# Side-chain replacements in an antibody against CutA

The target is CutA, a divalent-cation tolerance protein from Enterobacterales. Its binding site combines two helical stretches, an adjoining loop, and strands bearing aromatic and acidic side chains.

Target sequence: MSDRPVCDVVVILCTAPDESCAQRLAKLLLEMQLAACVTLLPGAQSLYYWEGRLEQQTEVQMLIKSDISHQQALLAHLKHHHPYETPELLVLPVVGGDSDYLTWLNASLR

Starting antibody Fv: VH: QVQLQESGPGLVKPSQTLSLTCSFSGFPLRRYRNRIGWIRQPSGKGLEWLAHILNSGTAYYNPSLKSRLTISKDTSKNQVSLKITSVTAADTAVYFCAHNGIDGVAFAYWGQGTLVTVSS VL: DIQMTQSTSSLSASVGDRVTITCRASQSIAFFLNWYQQKPGKAVKLLIYYADELESGVPSRFSGSGSGTDYTLTISSLQQEDFATYFCQQDIGVPYTFGQGTKLEIK

Structure prediction before any mutation:
Amino acid sequence: MSDRPVCDVVVILCTAPDESCAQRLAKLLLEMQLAACVTLLPGAQSLYYWEGRLEQQTEVQMLIKSDISHQQALLAHLKHHHPYETPELLVLPVVGGDSDYLTWLNASLR
Amino acid sequence: QVQLQESGPGLVKPSQTLSLTCSFSGFPLRRYRNRIGWIRQPSGKGLEWLAHILNSGTAYYNPSLKSRLTISKDTSKNQVSLKITSVTAADTAVYFCAHNGIDGVAFAYWGQGTLVTVSS
Amino acid sequence: DIQMTQSTSSLSASVGDRVTITCRASQSIAFFLNWYQQKPGKAVKLLIYYADELESGVPSRFSGSGSGTDYTLTISSLQQEDFATYFCQQDIGVPYTFGQGTKLEIK
Repeated sequence: MSDRPVCDVVVILCTAPDESCAQRLAKLLLEMQLAACVTLLPGAQSLYYWEGRLEQQTEVQMLIKSDISHQQALLAHLKHHHPYETPELLVLPVVGGDSDYLTWLNASLR
Repeated sequence: QVQLQESGPGLVKPSQTLSLTCSFSGFPLRRYRNRIGWIRQPSGKGLEWLAHILNSGTAYYNPSLKSRLTISKDTSKNQVSLKITSVTAADTAVYFCAHNGIDGVAFAYWGQGTLVTVSS
Repeated sequence: DIQMTQSTSSLSASVGDRVTITCRASQSIAFFLNWYQQKPGKAVKLLIYYADELESGVPSRFSGSGSGTDYTLTISSLQQEDFATYFCQQDIGVPYTFGQGTKLEIK
């Protein structure tokens, strides 16, 4: 990392069954100031094996912008409120970005 | 279509253990979380959430009942049970079991309820 | 624990009236607010979840609104079958808690 003004930023990947669910989860995280921004991408196609069968589902991909210090609480709230028994919850470290955006992101978290 | 039926003793003496069973049918969607909970209502009063149990067996309890509660499930019988120890007249109520809807936390499906009276 | 308060315990109205029932949480619940209907001798019925989402099979005359700590259930044109007690409930976290109920009576 060449510049670490607000480094420890993460993007959490989470899929939801539909836009209504994705919006409920996003609003929860924003209300609690656990995420600075949630981007919702409808029309995702998820393919996977479940109980030996190939499944294909249309879902909403959530891109959740937060930081490492809020990550554990964020994941716990997502898991608690998510309708799936085992939801997608993946953390991607952000290795850099625009300094003004990263500053805004950290200021949005409590 | 989820269906729920409570069964219980009807009458329990003070200091005894109250045992309730919820029999259910209708399987949840394969991927979705399955919550079965217990809610009670004393006569002429409001609703009180007591406990719920997840498909995983993880249980959550209302702390106001001071650990008198035990919720368990028997997946082979499609049953969820609630025990309340050391009952008093304050435990007299209609007891409902309920199941979550697709959003995972609201109680979309309720049984008809079973009355339990605590009396000496 | 989050306390839910329904300030009106009983409300009288006539068929065809617009009825509003209010519910207040002791802290923000981020739209995690449900409305239930209970009639004597009947199972409890979910009407509204997540503050404003109508449960399947519930008539469109029912609607929910609100944010933060203040939420409302509205019946746009009261019908005879709507005579019941209405409860709000938060599910943002355990313990889940209910309002004390608002009994809707026919004038």

Antibody residues carry the prefix H: for the heavy chain or L: for the light chain, and unprefixed residues belong to CutA. Numbering runs sequentially along each chain and follows no antibody scheme. All structures and binding outcomes here are computed, not measured. Each candidate is built on the best design so far, called the reference, and compared with it.

1. The first candidate has histidine in place of H:Arg31 and serine in place of L:Ile92. For binding to CutA, the pair is predicted to be detrimental. In the reference, H:Arg31 lies against and hydrogen-bonds to Tyr48 and Tyr84, forms a salt bridge with Glu59, and pairs backbone to backbone with Glu85. The backbone of L:Ile92 bonds to His81. The candidate cannot be placed reliably on the target, so its contacts are unknown and neither replacement can be blamed alone.

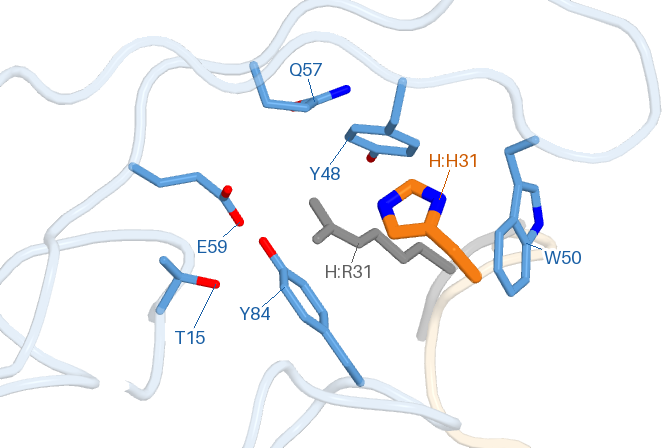
Histidine (orange) in place of H:Arg31 (gray), with target residues including Tyr48, Glu59 and Tyr84 in blue. In every panel, a dashed line is a polar contact in that particular model; the text goes by what most predictions agree on, which may be fewer bonds.

2. Next come tryptophan in place of H:Tyr32 and leucine in place of L:Ala30. Computationally, this candidate binds comparably to the reference. Tryptophan covers Pro17, Pro83 and Tyr84 as tyrosine does, while leucine rests on Leu28 and Glu31, which alanine only grazes. H:Arg30 gains packing against Glu51 but loses its salt bridge to Glu55. The added bulk brings no net advantage and is not kept.

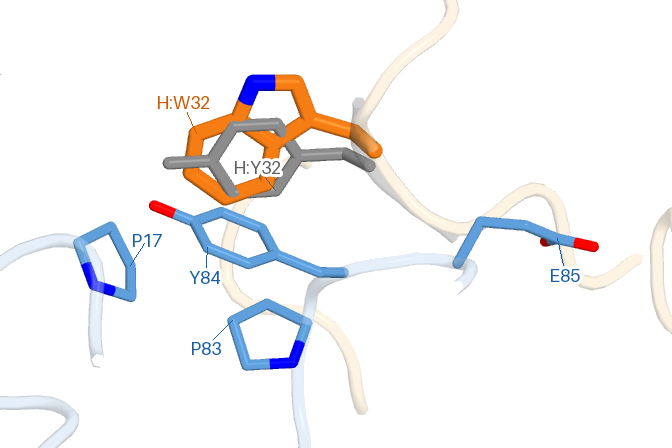
Tryptophan in place of H:Tyr32, with Pro17, Pro83, Tyr84 and Glu85.

3. Tyrosine in place of L:Phe31 is predicted to leave complex formation essentially unaffected. Neither ring makes a lasting contact with CutA in this candidate or its reference, so the added hydroxyl presumably has no partner to bond with.

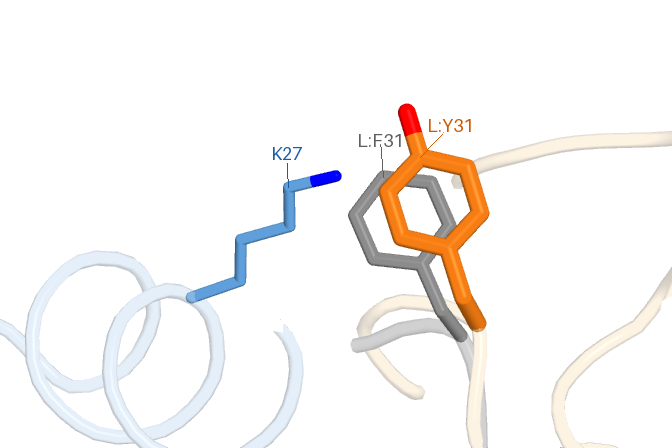
Tyrosine in place of L:Phe31, with Lys27.

4. This candidate has proline in place of H:Arg30 and glycine in place of H:Arg31. As far as predicted binding goes, the pair is neutral. Proline gives up the salt bridges to Glu51 and Glu55, glycine keeps only the backbone bond to Glu85, and H:Tyr32 loses touch with Pro17. Shedding so much at no evident cost suggests that these arginine side chains contribute little overall, as is common for salt bridges that compete with water.

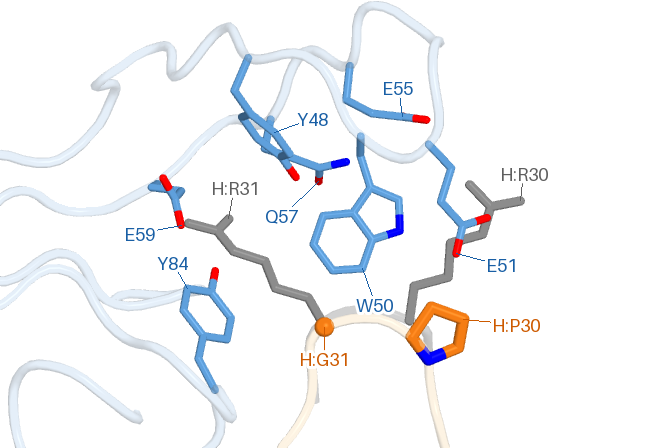
Proline and glycine in place of H:Arg30 and H:Arg31, with Tyr48, Glu51, Glu55, Glu59 and Tyr84.

5. With tyrosine in place of H:Arg31 and histidine in place of H:Arg35, the antibody is computed to bind less favorably than the reference. H:Arg35 donates a hydrogen bond to the backbone of His80, which the shorter histidine may not reach, and a ring may fit poorly where H:Arg31 sits. Both ideas are conjecture, because no dependable bound arrangement emerges.

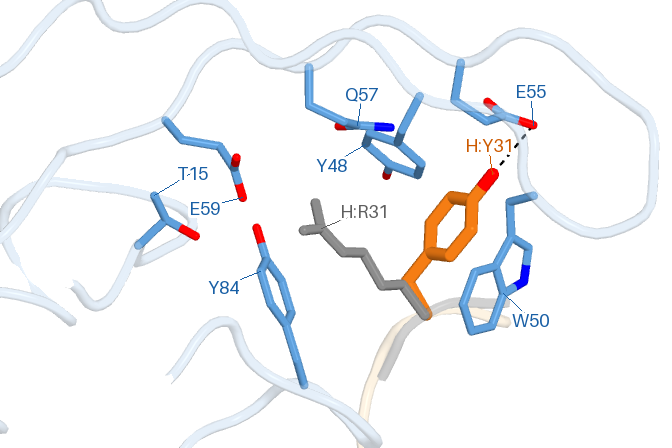
Tyrosine in place of H:Arg31, with Tyr48, Trp50, Glu59 and Tyr84.

6. Tryptophan in place of L:Phe32 likely favors complex formation, according to the prediction. Both rings reach from CDR-L1 to Leu28 and His81, and the larger indole may suit that surface better. The partners are the same, however, and H:Arg31 loses its hydrogen bond to Tyr84, so the contacts do not clearly explain the gain. This candidate becomes the reference.

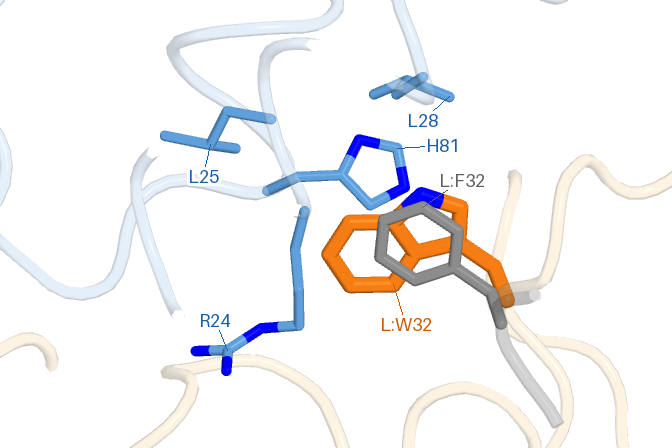
Tryptophan in place of L:Phe32, with Arg24, Leu25, Leu28 and His81.

7. The same position now takes alanine in place of L:Trp32. For binding to the target, this is predicted to be beneficial. Alanine gives up the ring's packing and only brushes His81. Elsewhere, the H:Asp103 backbone bonds to Arg24, H:Val105 meets His80 and L:Ala30 meets Met32, while hydrogen bonds disappear from H:Arg33 to Tyr84 and from L:Asp91 and L:Ile92 to His81. Since both enlarging and shrinking this residue help, size alone is no explanation; removing the ring may let the antibody settle differently. L:Ala32 is carried forward.

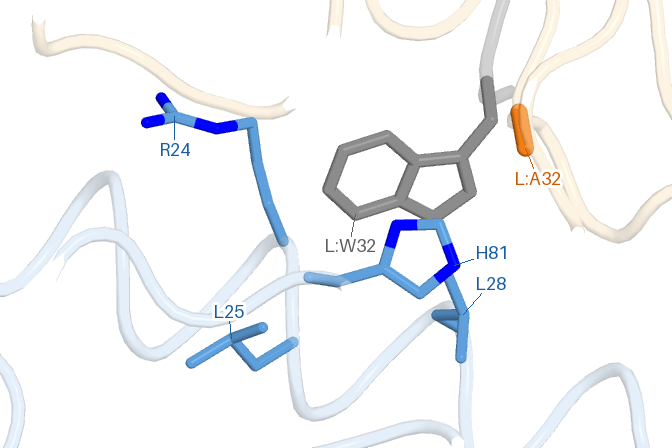
Alanine in place of L:Trp32, with Arg24, Leu25, Leu28 and His81.

8. The next candidate has tryptophan in place of H:Arg31 and histidine in place of L:Asp91. Its computed binding compares unfavorably with the reference. Tryptophan lies against Gln57 and Tyr84 and keeps the Glu85 backbone bond, but lets go of Tyr48 and Glu59. Histidine preserves aspartate's backbone bond to His80. Although L:Tyr50 gains contact with His81, H:Arg35 and H:Val105 lose their hold on His80, and H:Asp103 its bond to Arg24. Either replacement could cause this wider disturbance.

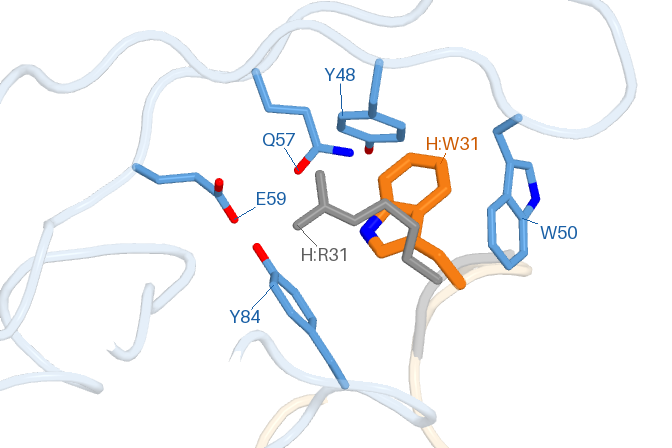
Tryptophan in place of H:Arg31, with Tyr48, Gln57, Glu59 and Tyr84.

9. Lysine in place of H:Arg31 is expected to make little difference to complex formation. It retains the Tyr84 packing and the Glu85 backbone bond, and exchanges the Tyr48 and Glu59 contacts for a hydrogen bond to Gln57. Arginine's particular network again appears dispensable.

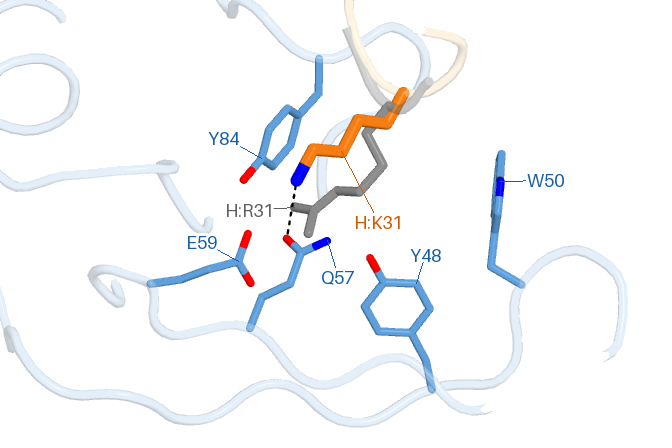
Lysine in place of H:Arg31, with Tyr48, Gln57, Glu59 and Tyr84.

10. Further along CDR-H1, tryptophan goes in place of H:Arg33. As far as predicted binding goes, it is strongly detrimental. Arginine lies along Lys79 and hydrogen-bonds to the backbones of Lys79 and Glu85. Tryptophan loses these contacts, instead resting on Tyr84 and Glu85 and bonding to the Tyr84 backbone. The backbone pairing with Pro83 survives, and L:Ile92 regains its bond to His81. This single replacement suggests that the site favors a long side chain with several donors, able to bridge backbone carbonyls.

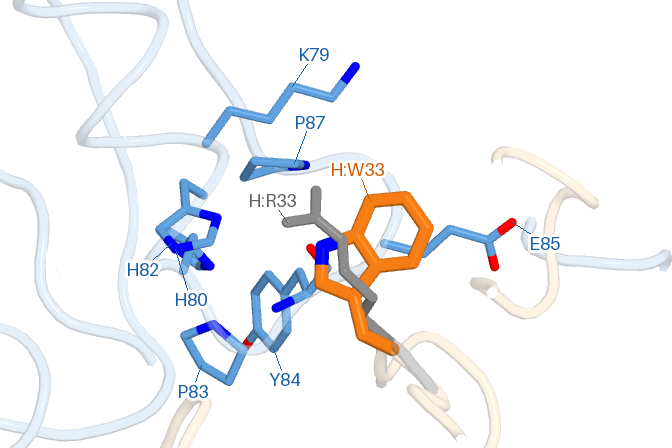
Tryptophan in place of H:Arg33, with Lys79, Pro83, Tyr84 and Glu85.

11. With glutamate in place of L:Phe31 and tryptophan in place of L:Tyr96, the antibody is computed to bind far less favorably than the reference. In the current reference, L:Phe31 leans on Lys27 and Glu31, and L:Tyr96 on His80. Glutamate would remove an aromatic surface and bring negative charge near Glu31, while tryptophan might crowd His80. The candidate's position on CutA is too uncertain to confirm either idea.

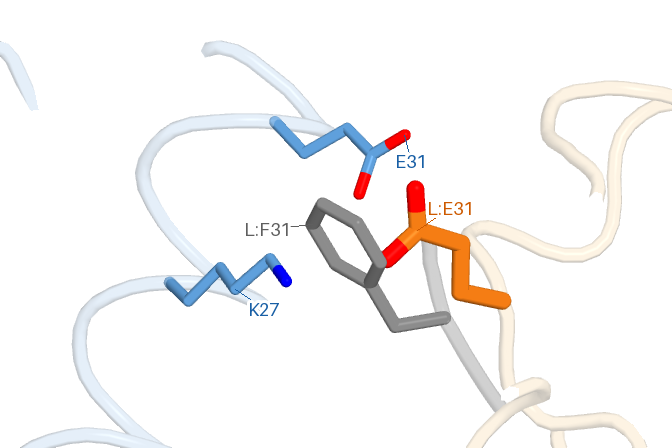
Glutamate in place of L:Phe31, with Lys27 and Glu31.

12. Glutamine in place of H:Asn34, together with leucine in place of L:Ile92, is predicted to favor complex formation. Neither heavy-chain amide touches CutA consistently. In CDR-L3, leucine keeps isoleucine's packing against Met32 and His77, leaves Leu28, and restores the backbone bond to His81. H:Arg33 also recovers its bond to the Tyr84 backbone. Leucine's different branching may help seat its loop, though glutamine could act indirectly on neighboring H:Arg33. Both replacements enter the reference.

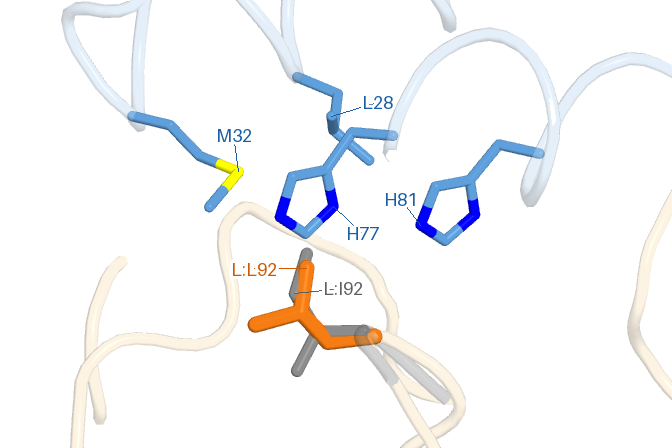
Leucine in place of L:Ile92, with Leu28, Met32, His77 and His81.

13. This candidate has glycine in place of H:Arg31 and proline in place of H:Ile102. In terms of modelled binding, the pair is neutral. Glycine drops the contacts with Tyr48, Glu59 and Tyr84 but holds the backbone bond to Glu85. Proline, like isoleucine, only skims Pro83. As in candidate 4, the backbone of H:Arg31 seems sufficient.

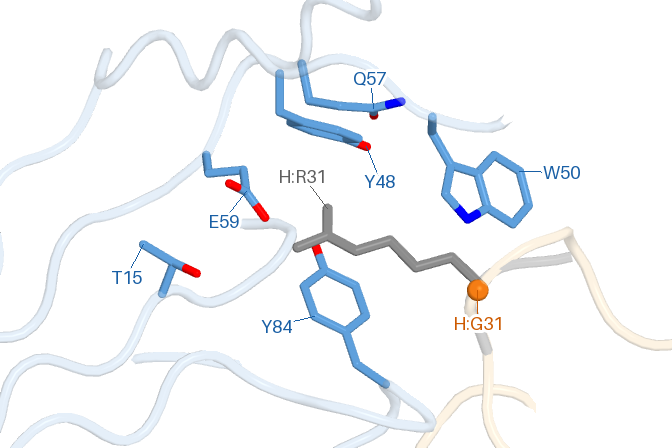
Glycine in place of H:Arg31, with Tyr48, Glu59 and Tyr84.

14. In CDR-H3, proline goes in place of H:Gly104. Computationally, this candidate binds less well than the reference. Glycine has only a glancing contact with Pro83 and proline has no persistent one, which hardly explains the result. The loop may need a backbone shape that glycine permits and proline's ring restricts.

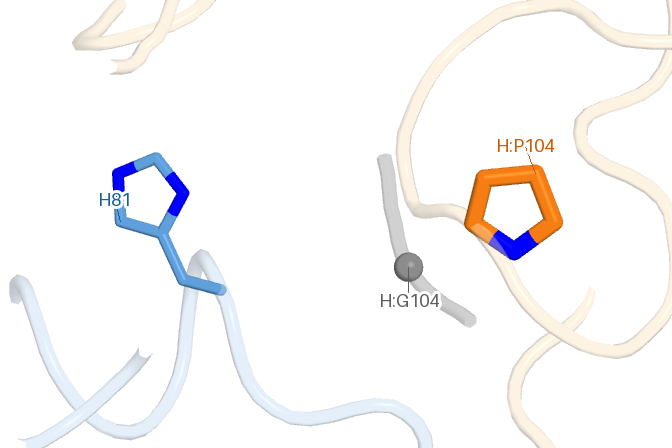
Proline in place of H:Gly104, with His81.

15. Histidine in place of H:Ser56 is predicted to leave complex formation much as it is. Both residues sit in CDR-H2 at the fringe of Glu85. There seems to be room for the larger side chain, but little for it to engage.

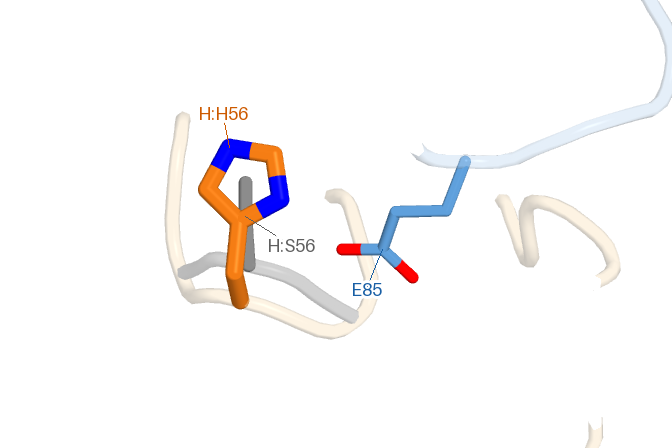
Histidine in place of H:Ser56, with Glu85.

16. CDR-L2 takes tryptophan in place of L:Tyr50 and tyrosine in place of L:Glu53. For binding to CutA, the combination is predicted to be detrimental. Tryptophan still covers Arg24 and Leu28 and also reaches His81, but lacks tyrosine's hydrogen bonds to the Arg24 and Leu28 backbones. L:Tyr53 stays against Arg24 without glutamate's salt bridge. Extra aromatic surface apparently fails to repay the lost polar contacts, though the two effects cannot be separated.

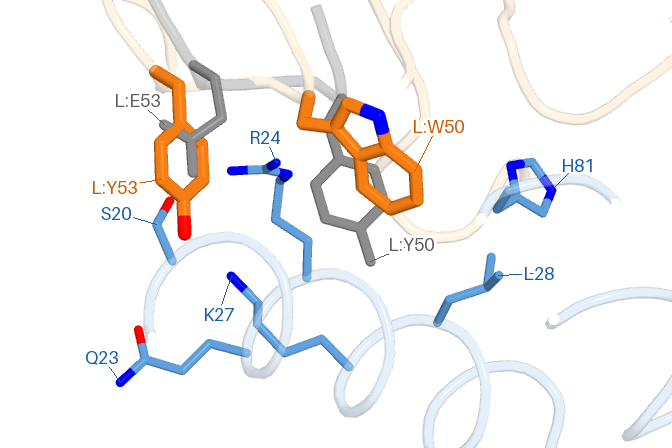
Tryptophan and tyrosine in place of L:Tyr50 and L:Glu53, with Arg24, Lys27, Leu28 and His81.

17. With histidine in place of H:Arg33 and leucine in place of H:Arg35, computed binding is far less favorable than for the reference. Histidine keeps the Pro83 backbone pairing, bonds to the His82 and Tyr84 backbones and lies against Pro83, Tyr84 and Glu85, but loses the hydrogen bonds to Lys79 and Glu85. Leucine has no side-chain donor and loses the bond to His80. The pattern resembles candidate 10, although here both replacements may contribute.

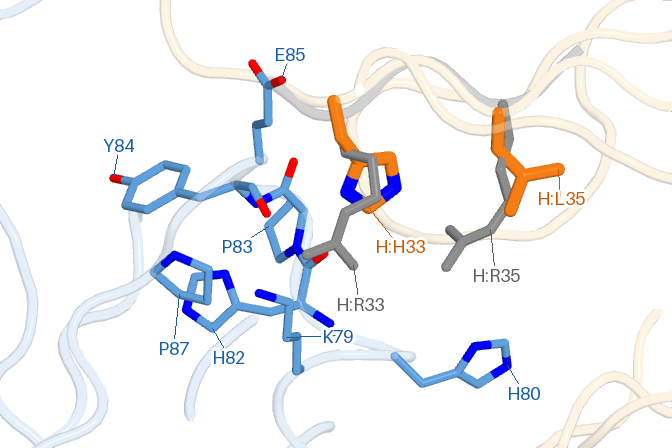
Histidine and leucine in place of H:Arg33 and H:Arg35, with Lys79, His80, His82, Pro83, Tyr84 and Glu85.

The best design overall is candidate 12, which differs from the start by H:Gln34, L:Ala32 and L:Leu92. It is predicted to bind far better than the starting antibody, and its interface is modelled with confidence.

Final sequence: VH: QVQLQESGPGLVKPSQTLSLTCSFSGFPLRRYRQRIGWIRQPSGKGLEWLAHILNSGTAYYNPSLKSRLTISKDTSKNQVSLKITSVTAADTAVYFCAHNGIDGVAFAYWGQGTLVTVSS VL: DIQMTQSTSSLSASVGDRVTITCRASQSIAFALNWYQQKPGKAVKLLIYYADELESGVPSRFSGSGSGTDYTLTISSLQQEDFATYFCQQDLGVPYTFGQGTKLEIK

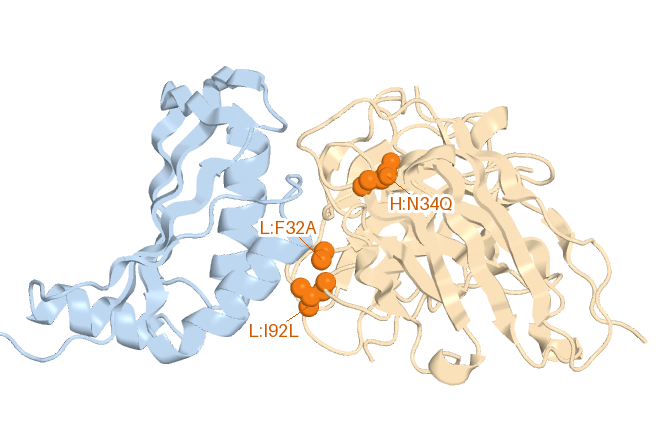
The final complex, with CutA in pale blue, the antibody in pale orange and the side chains that differ from the start as orange spheres.

The predictions favor a binder that hydrogen-bonds to the CutA backbone between Lys79 and Glu85. H:Arg33 has the clearest support, apparently for its reach and multiple donors. H:Arg35 bonds to the same stretch, though it is only replaced alongside other residues. Against the helices, the favored design offers a hydroxyl-bearing ring at L:Tyr50, an acid at L:Glu53 facing Arg24, aromatic packing from L:Phe31 and L:Tyr96, and aliphatic L:Leu92 against Met32 and His77, accompanied by H:Gln34. These preferences also rest on paired replacements. Single replacements place the small L:Ala32 above tryptophan, and tryptophan above phenylalanine.

H:Arg31 tolerates lysine or glycine despite its many contacts, and H:Ser56 accepts histidine. The predictions argue against a ring in place of H:Arg33, proline in place of H:Gly104, and trading the polar contacts of CDR-L2 for aromatic bulk. Rings in place of H:Arg31 also call for caution: every such candidate fares worse, although each carries a second replacement.